# Swaps in a minibinder against GspG

The target was the bacterial type II secretion system protein GspG C-terminal domain-containing protein.

Target sequence: MARSLGSTLRRLRQMAVRLTQNTVGVAMTAYVVLRPDRAGSERARLNAERIIAACRAFQAKQGRFPEALQELVPDFLPELPRAKYDGPEFGFTYDSGPGRHVLGWTELIPFGRPFYVLEEDRWGYLD

Starting binder: QDEKDRIVAKLAGDPILYLIALRVIMKVISGTASRYEIRIMKRQLRSALRKYADDPEMREFLELLLELVEEMEQ

A model of the two together, with the target as the first chain:
């Protein structure tokens, strides 16, 4: 395991070098990432605020944050709204655990992710 | 070496996975990722594994990355 791990990390390092030097891959990636969608961005932020408000109303009534966003439907939201992108990978994600509930979504594929920590009333951004 | 070249070529045709793979590799090498970042990387790798279910070489590569990310979680 330890010997295999060392050779694996060397192989991965070599792969990373090749990926950073591949001009076609870099060019295609820049093309995908730089496409603007201001309307989608505005929609996602507004809908995130709706989800957050619903989470707080839920907490005020139930004494806890929801464990899953589906608990907000239908009493707190008529349906779960859309983020900028659809689907489980890039749409709204909700991570629940003891003392930490985090709503996030993808703003810039694949890693530009605003997120909000309910307990801390704080926004963050993963880049 | 031929394996690396084939994988790089496949990633070059999939720009989103290209960036995911590069980010994951760099984070595994550095050993530094937040709890939230690890969760996101795991989700993205699992989605990629579904996409490449019929490509044994890509599947093996993506499974290796997922295993290494899961080990960072410990």
């Amino acid at each position: 395991m330890a010997r295999s791990l060392g050779s694996t990390l060397r192989r991965l390092r070599q792969m990373a070098v090749r990926l950073t030097q591949n001009t076609v891959g870099v060019a295609m990636t820049a093309y995908v990432v730089l496409r603007p969608d201001r309307a989608g961005s505005e929609r996602a932020r507004l809908n995130a605020e709706r989800i957050i408000a619903a989470c707080r109303a839920f907490q005020a009534k139930q004494g806890r944050f929801p464990e899953a966003l589906q608990e907000l439907v239908p009493d707190f939201l008529p349906e779960l709204p859309r983020a900028k992108y659809d689907g489980p990978e890039f749409g709204f994600t909700y991570d629940s655990g003891p003392g930490r509930h985090v709503l996030g979504w993808t703003e810039l594929i694949p890693f530009g992710r605003p997120f909000y920590v309910l307990e801390e009333d704080r926004w963050g951004y993963l880049d | 070496q031929d394996e690396k070249d084939r994988i790089v070529a496949k990633l070059a045709g999939d720009p989103i996975l290209y960036l995911i793979a590069l980010r994951v590799i760099m984070k595994v090498i550095s050993g530094t990722a937040s709890r939230y970042e690890i969760r996101i990387m795991k989700r993205q790798l699992r989605s990629a594994l579904r996409k490449y279910a019929d490509d044994p070489e890509m599947r093996e590569f993506l499974e290796l990355l997922l295993e290494l990310v899961e080990e960072m979680e410990q």

All structures and binding effects here were computed rather than measured, and could be mistaken.

## Design 1: D5Y, L19V, R39Q

Introduced into the starting binder, D5Y, L19V and R39Q lowered predicted affinity. Binder D5 had formed a salt bridge with target R18, binder L19 had rested against target T29 and P110, and binder R39 had met target D95. The variant could not be placed reliably, leaving the cause unclear.

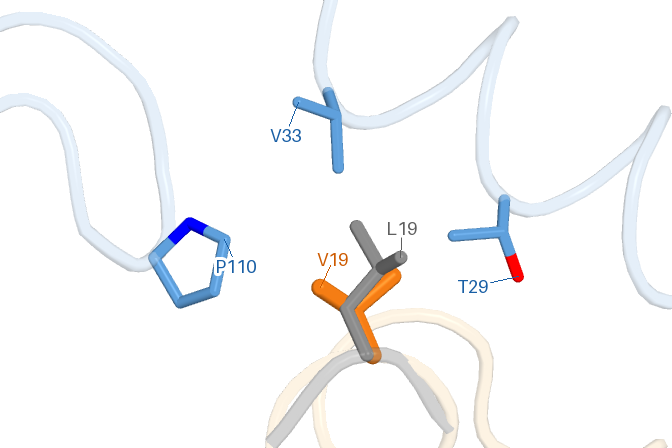
L19V beside target T29, V33 and P110, with the old side chain gray, the new one orange and target residues blue. Each close-up shows one of several predicted models, with close polar atoms joined by dashes; the text goes by what most predictions agree on, which may be fewer bonds.

## Design 2: E3P, Y18F, R35I

When E3P, Y18F and R35I entered the starting binder, modelled binding weakened. The swaps removed the charge paired with target R11 and the hydroxyl bonded to target L19's backbone, while binder R35 had lacked a steady partner. No dependable complex emerged to show which loss mattered.

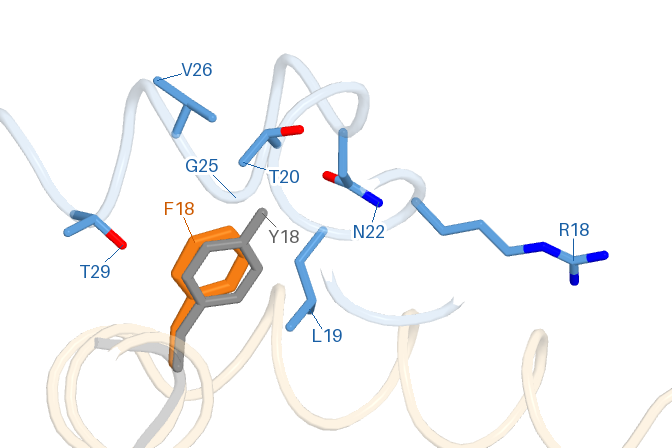
Y18F near target L19 and G25.

## Design 3: Y18Q

Predicted binding with Y18Q worsened sharply. This helix 2 tyrosine had lain against target L19 and G25 while making its hydrogen bond. The new arrangement was uncertain, but flexible glutamine probably could not replace a ring that both covered the surface and positioned a hydroxyl.

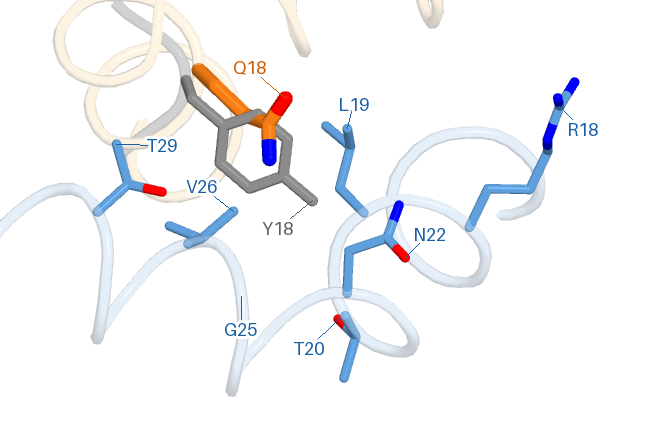
Y18Q near target L19, N22 and G25.

## Design 4: E37N, R39G, F61Y

After E37N, R39G and F61Y, computed affinity was much lower. Binder E37 and R39 had touched target L126 and D95, respectively, and binder F61 had grazed target M15. Glycine may have destabilized helix 3, though the modelled complex was too uncertain to explain the drop.

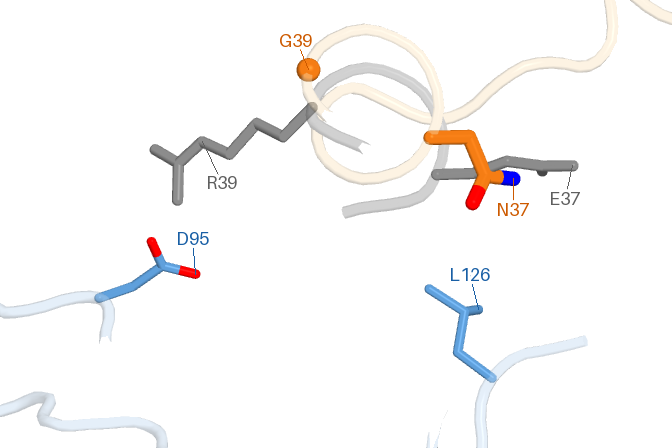
E37N and R39G with target D95 and L126.

## Design 5: D5Y, V8N, R23L

Introduced together, D5Y, V8N and R23L severely compromised predicted affinity. The original side chains had engaged target R18, L19 and F111, respectively. Losing a salt bridge and putting polar asparagine against leucine were plausible costs, but the variant had no trustworthy placement.

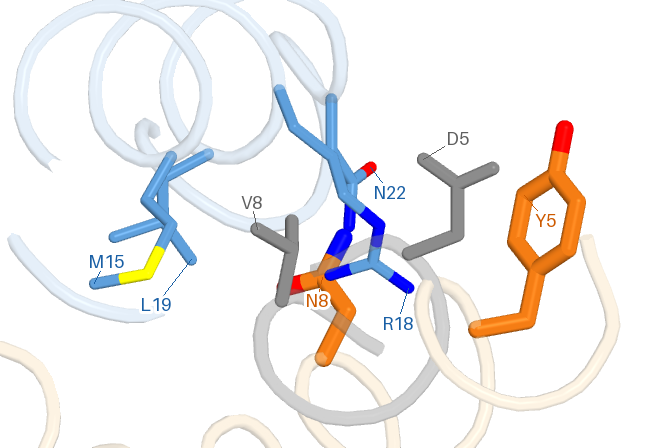
V8N and D5Y with target M15, R18, L19 and N22.

## Design 6: I29S

When I29S went into the starting binder, still the running best, predicted binding weakened. This helix 2 isoleucine had nestled against target L12 and R13. Small, polar serine presumably covered them poorly, although its contacts could not be established.

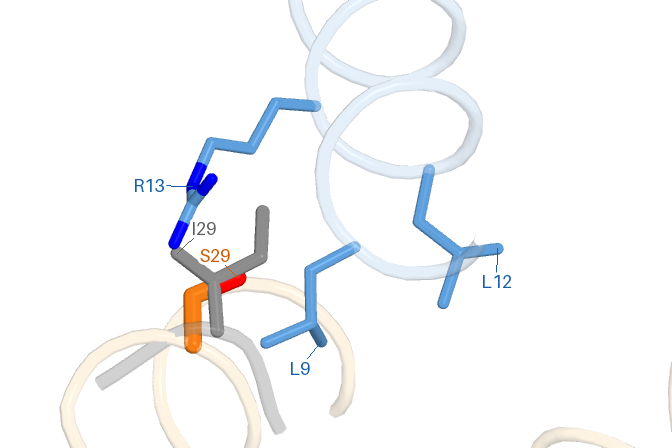
I29S with target L9, L12 and R13.

## Design 7: R23Q

Modelled binding with R23Q improved, making this the running best. In helix 2, arginine had leaned on target F111, whereas glutamine met P110. Binder V8, L19 and V28 gained contacts with target N22, I109 and L12, respectively, while some other contacts disappeared. The shorter, neutral side chain may have let the binder settle better against this nonpolar loop.

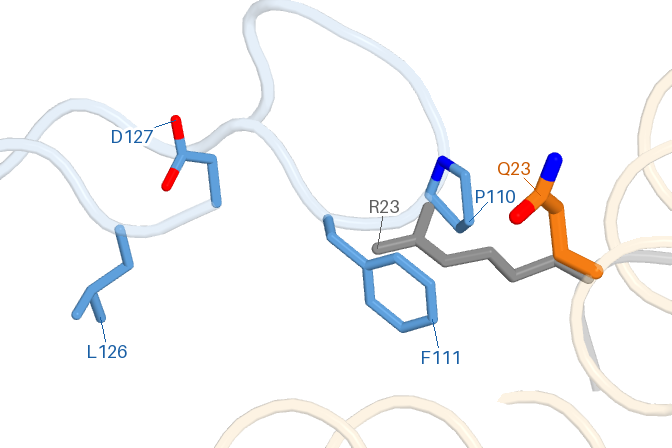
R23Q beside target P110 and F111.

## Design 8: Q23I, Y36L, R43K

After Q23I, Y36L and R43K, expected affinity was lower. Isoleucine reached both target P110 and F111, but helix 3 lost interactions. In the running best, Y36 had hydrogen-bonded to target F111's backbone and touched F111, R113 and L126; leucine kept only L126. Binder R43 had held target E89 through a salt bridge and a backbone hydrogen bond, whereas lysine just brushed target T93. Either loss could have contributed.

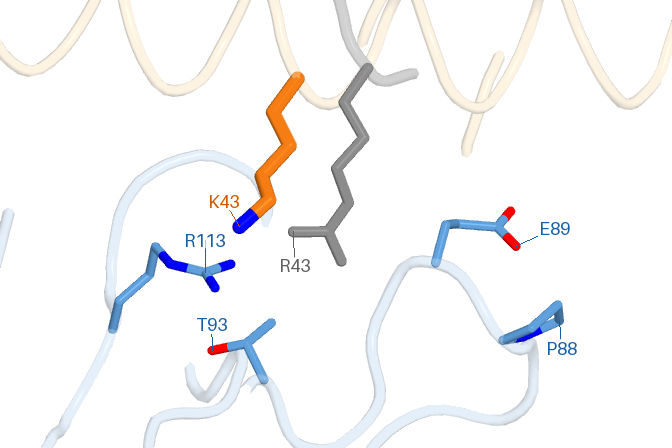
R43K with target E89, T93 and R113.

## Design 9: E3R

Introduced into the running best, E3R greatly reduced predicted affinity. The helix 1 glutamate had formed a salt bridge with target R11, while arginine found no lasting partner, probably because like charges repel. Farther away, binder R43 also lost its bonds to target E89.

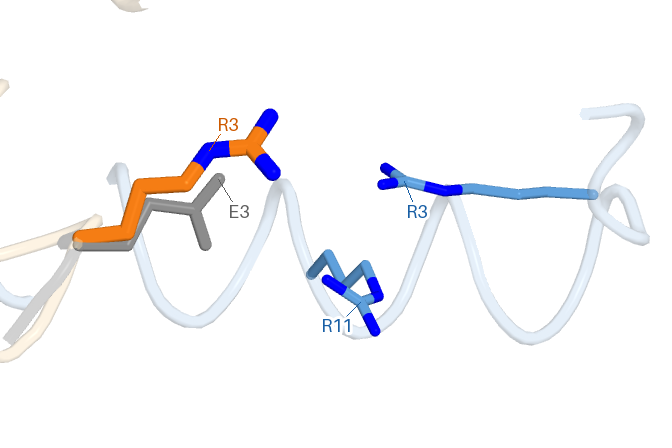
E3R with target R3 and R11.

## Design 10: I40M

When I40M was added, computed binding improved, and the swap joined R23Q in the running best. Both side chains sat against target F111, but flexible methionine may have eased the fit of helix 3. Binder Q44 regained a hydrogen bond to target P110's backbone and touched target E89, while binder R43 traded its polar bonds to E89 for simple contact.

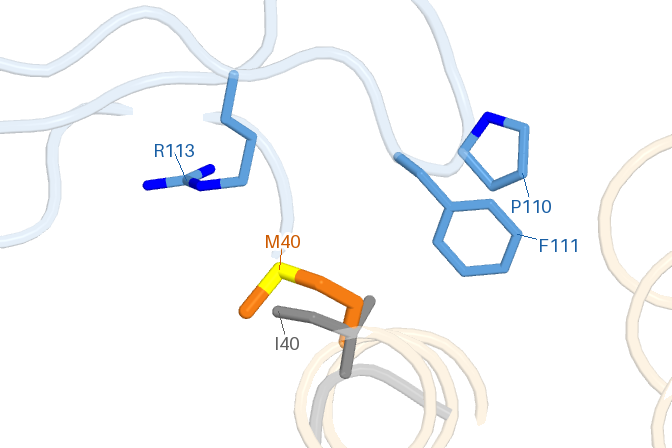
I40M with target P110, F111 and R113.

## Design 11: Q1E, D5L, I7F

Predicted binding with Q1E, D5L and I7F worsened greatly. Near the binder's N-terminus, Q1 and D5 had made polar bonds to target R18, and binder I7 had touched target M15. The lost salt bridge or the bulkier ring might have hurt, but no reliable arrangement distinguished them.

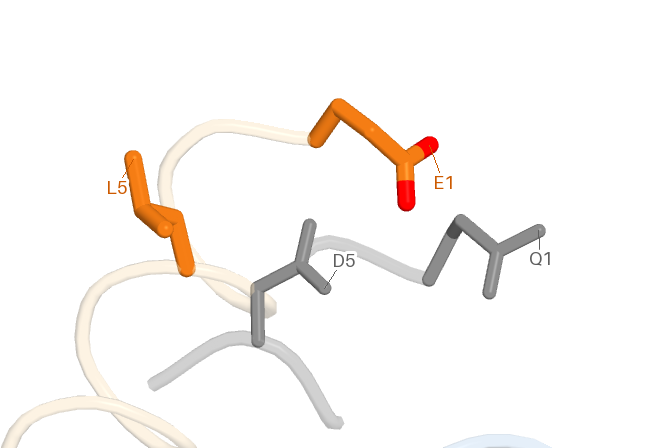
Q1E and D5L, with the old binder laid onto the new pose and no target residue close enough to draw.

## Design 12: Q23R

After the reversion Q23R, modelled affinity was far lower. Glutamine had only skimmed target P110 in the running best, so its own contact explained little. Arginine's length or charge probably suited this spot poorly, though the resulting complex was uncertain.

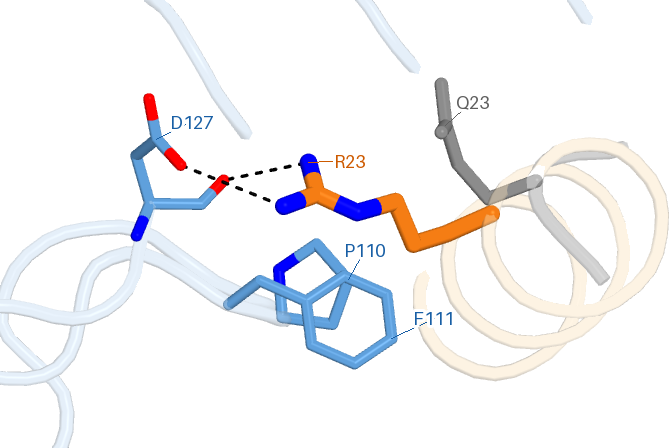
Q23R with target P110, F111 and D127.

## Design 13: Y18F

Introduced alone, Y18F gave a much poorer predicted affinity. Phenylalanine retained contact with target L19 and G25 and added V26 and T29, but lost the hydrogen bond to target L19's backbone. Extra contact apparently could not replace that bond. Together with Y18Q, this suggested that both ring and hydroxyl mattered.

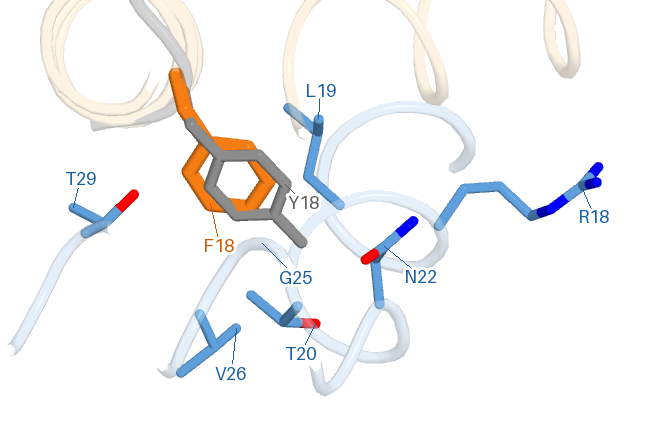
Y18F among target L19, G25, V26 and T29.

## Design 14: K4M, L19G, Y36E

When K4M, L19G and Y36E entered the running best, computed binding weakened greatly. Methionine kept lysine's contacts with target M15 and R18 and added Q14. Glycine gave up leucine's hold on target V33 and I109. Glutamate gained a salt bridge to target R100 but lost tyrosine's grip on target F111, as binder E37, M40 and M41 also left that ring. Uncovering these hydrophobic residues likely outweighed the gains.

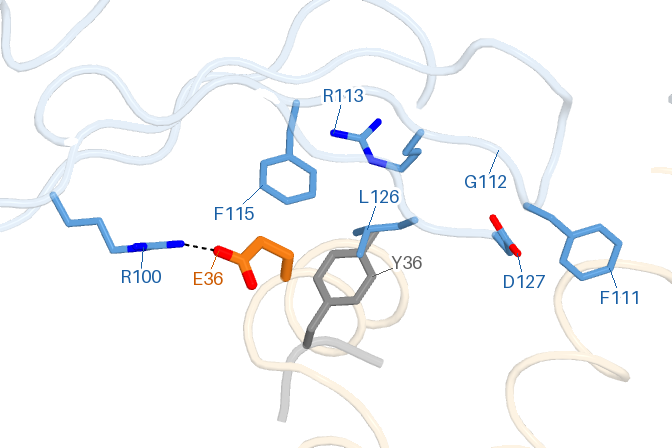
Y36E with target R100, F111, F115 and L126.

## Design 15: Q44G

Expected binding with Q44G worsened steeply. Glutamine had contacted target E89 and F90 and hydrogen-bonded to P110's backbone, while glycine scarcely reached F90. The missing bond and glycine's tendency to loosen helices were both plausible causes.

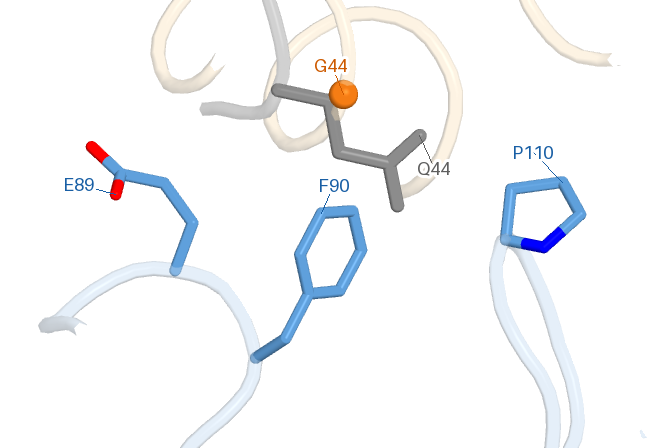
Q44G with target E89, F90 and P110.

## Design 16: K4L, L22F, L64E

After K4L, L22F and L64E, predicted affinity was higher, and all three swaps were kept. Binder L4 still met target M15 and R18, without lysine's positive charge beside that arginine. Binder F22 offered a larger surface to the same target A16, L19 and T20. In helix 4, position 64 exchanged contact with target T8 for a salt bridge to R11. Binder L11 lost touch with target L19. Any of the swaps could have driven the gain.

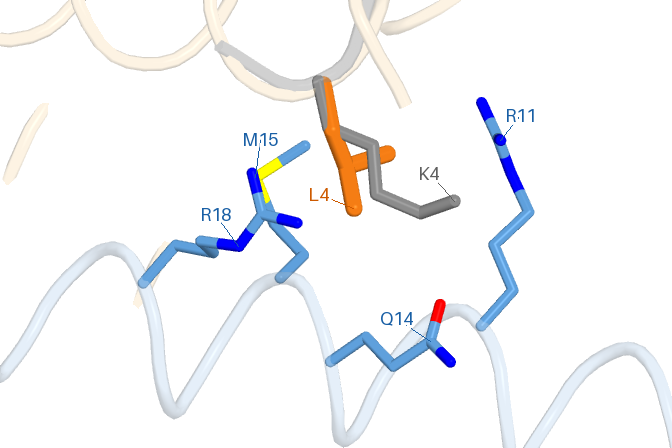
K4L with target Q14, M15 and R18.

## The overall best

Design 16, carrying K4L, L22F, R23Q, I40M and L64E, had a confidently modelled interface and was predicted to bind far better than the start.

Final sequence: QDELDRIVAKLAGDPILYLIAFQVIMKVISGTASRYEIRMMKRQLRSALRKYADDPEMREFLEELLELVEEMEQ

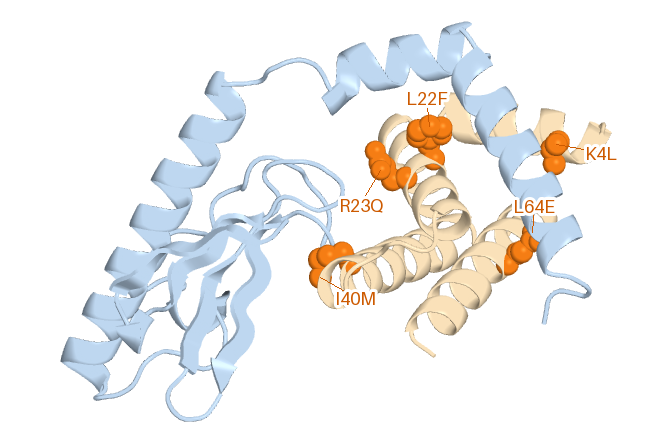
The final complex, with the target pale blue, the binder pale orange and side chains changed from the start as orange spheres.

## What this target wants from a binder

Along the target's L12, M15 and L19, the predictions favored hydrophobic binder residues such as I7, V8, F22, I25 and I29, with tyrosine at 18 supplying both a ring and a hydrogen bond. They also favored acidic partners for target R11 and R18, provided by binder E3, D5 and E64.

Around the target's I109–F111 loop, the preferred binder had neutral glutamine at 23, methionine at 40 and a hydrogen-bonding glutamine at 44. Binder L19 and Y36 also looked worth keeping, though they changed only alongside other swaps.

The predictions argued against arginine at binder positions 3 and 23, losing the ring or hydroxyl at 18, serine at 29 and glycine at 44.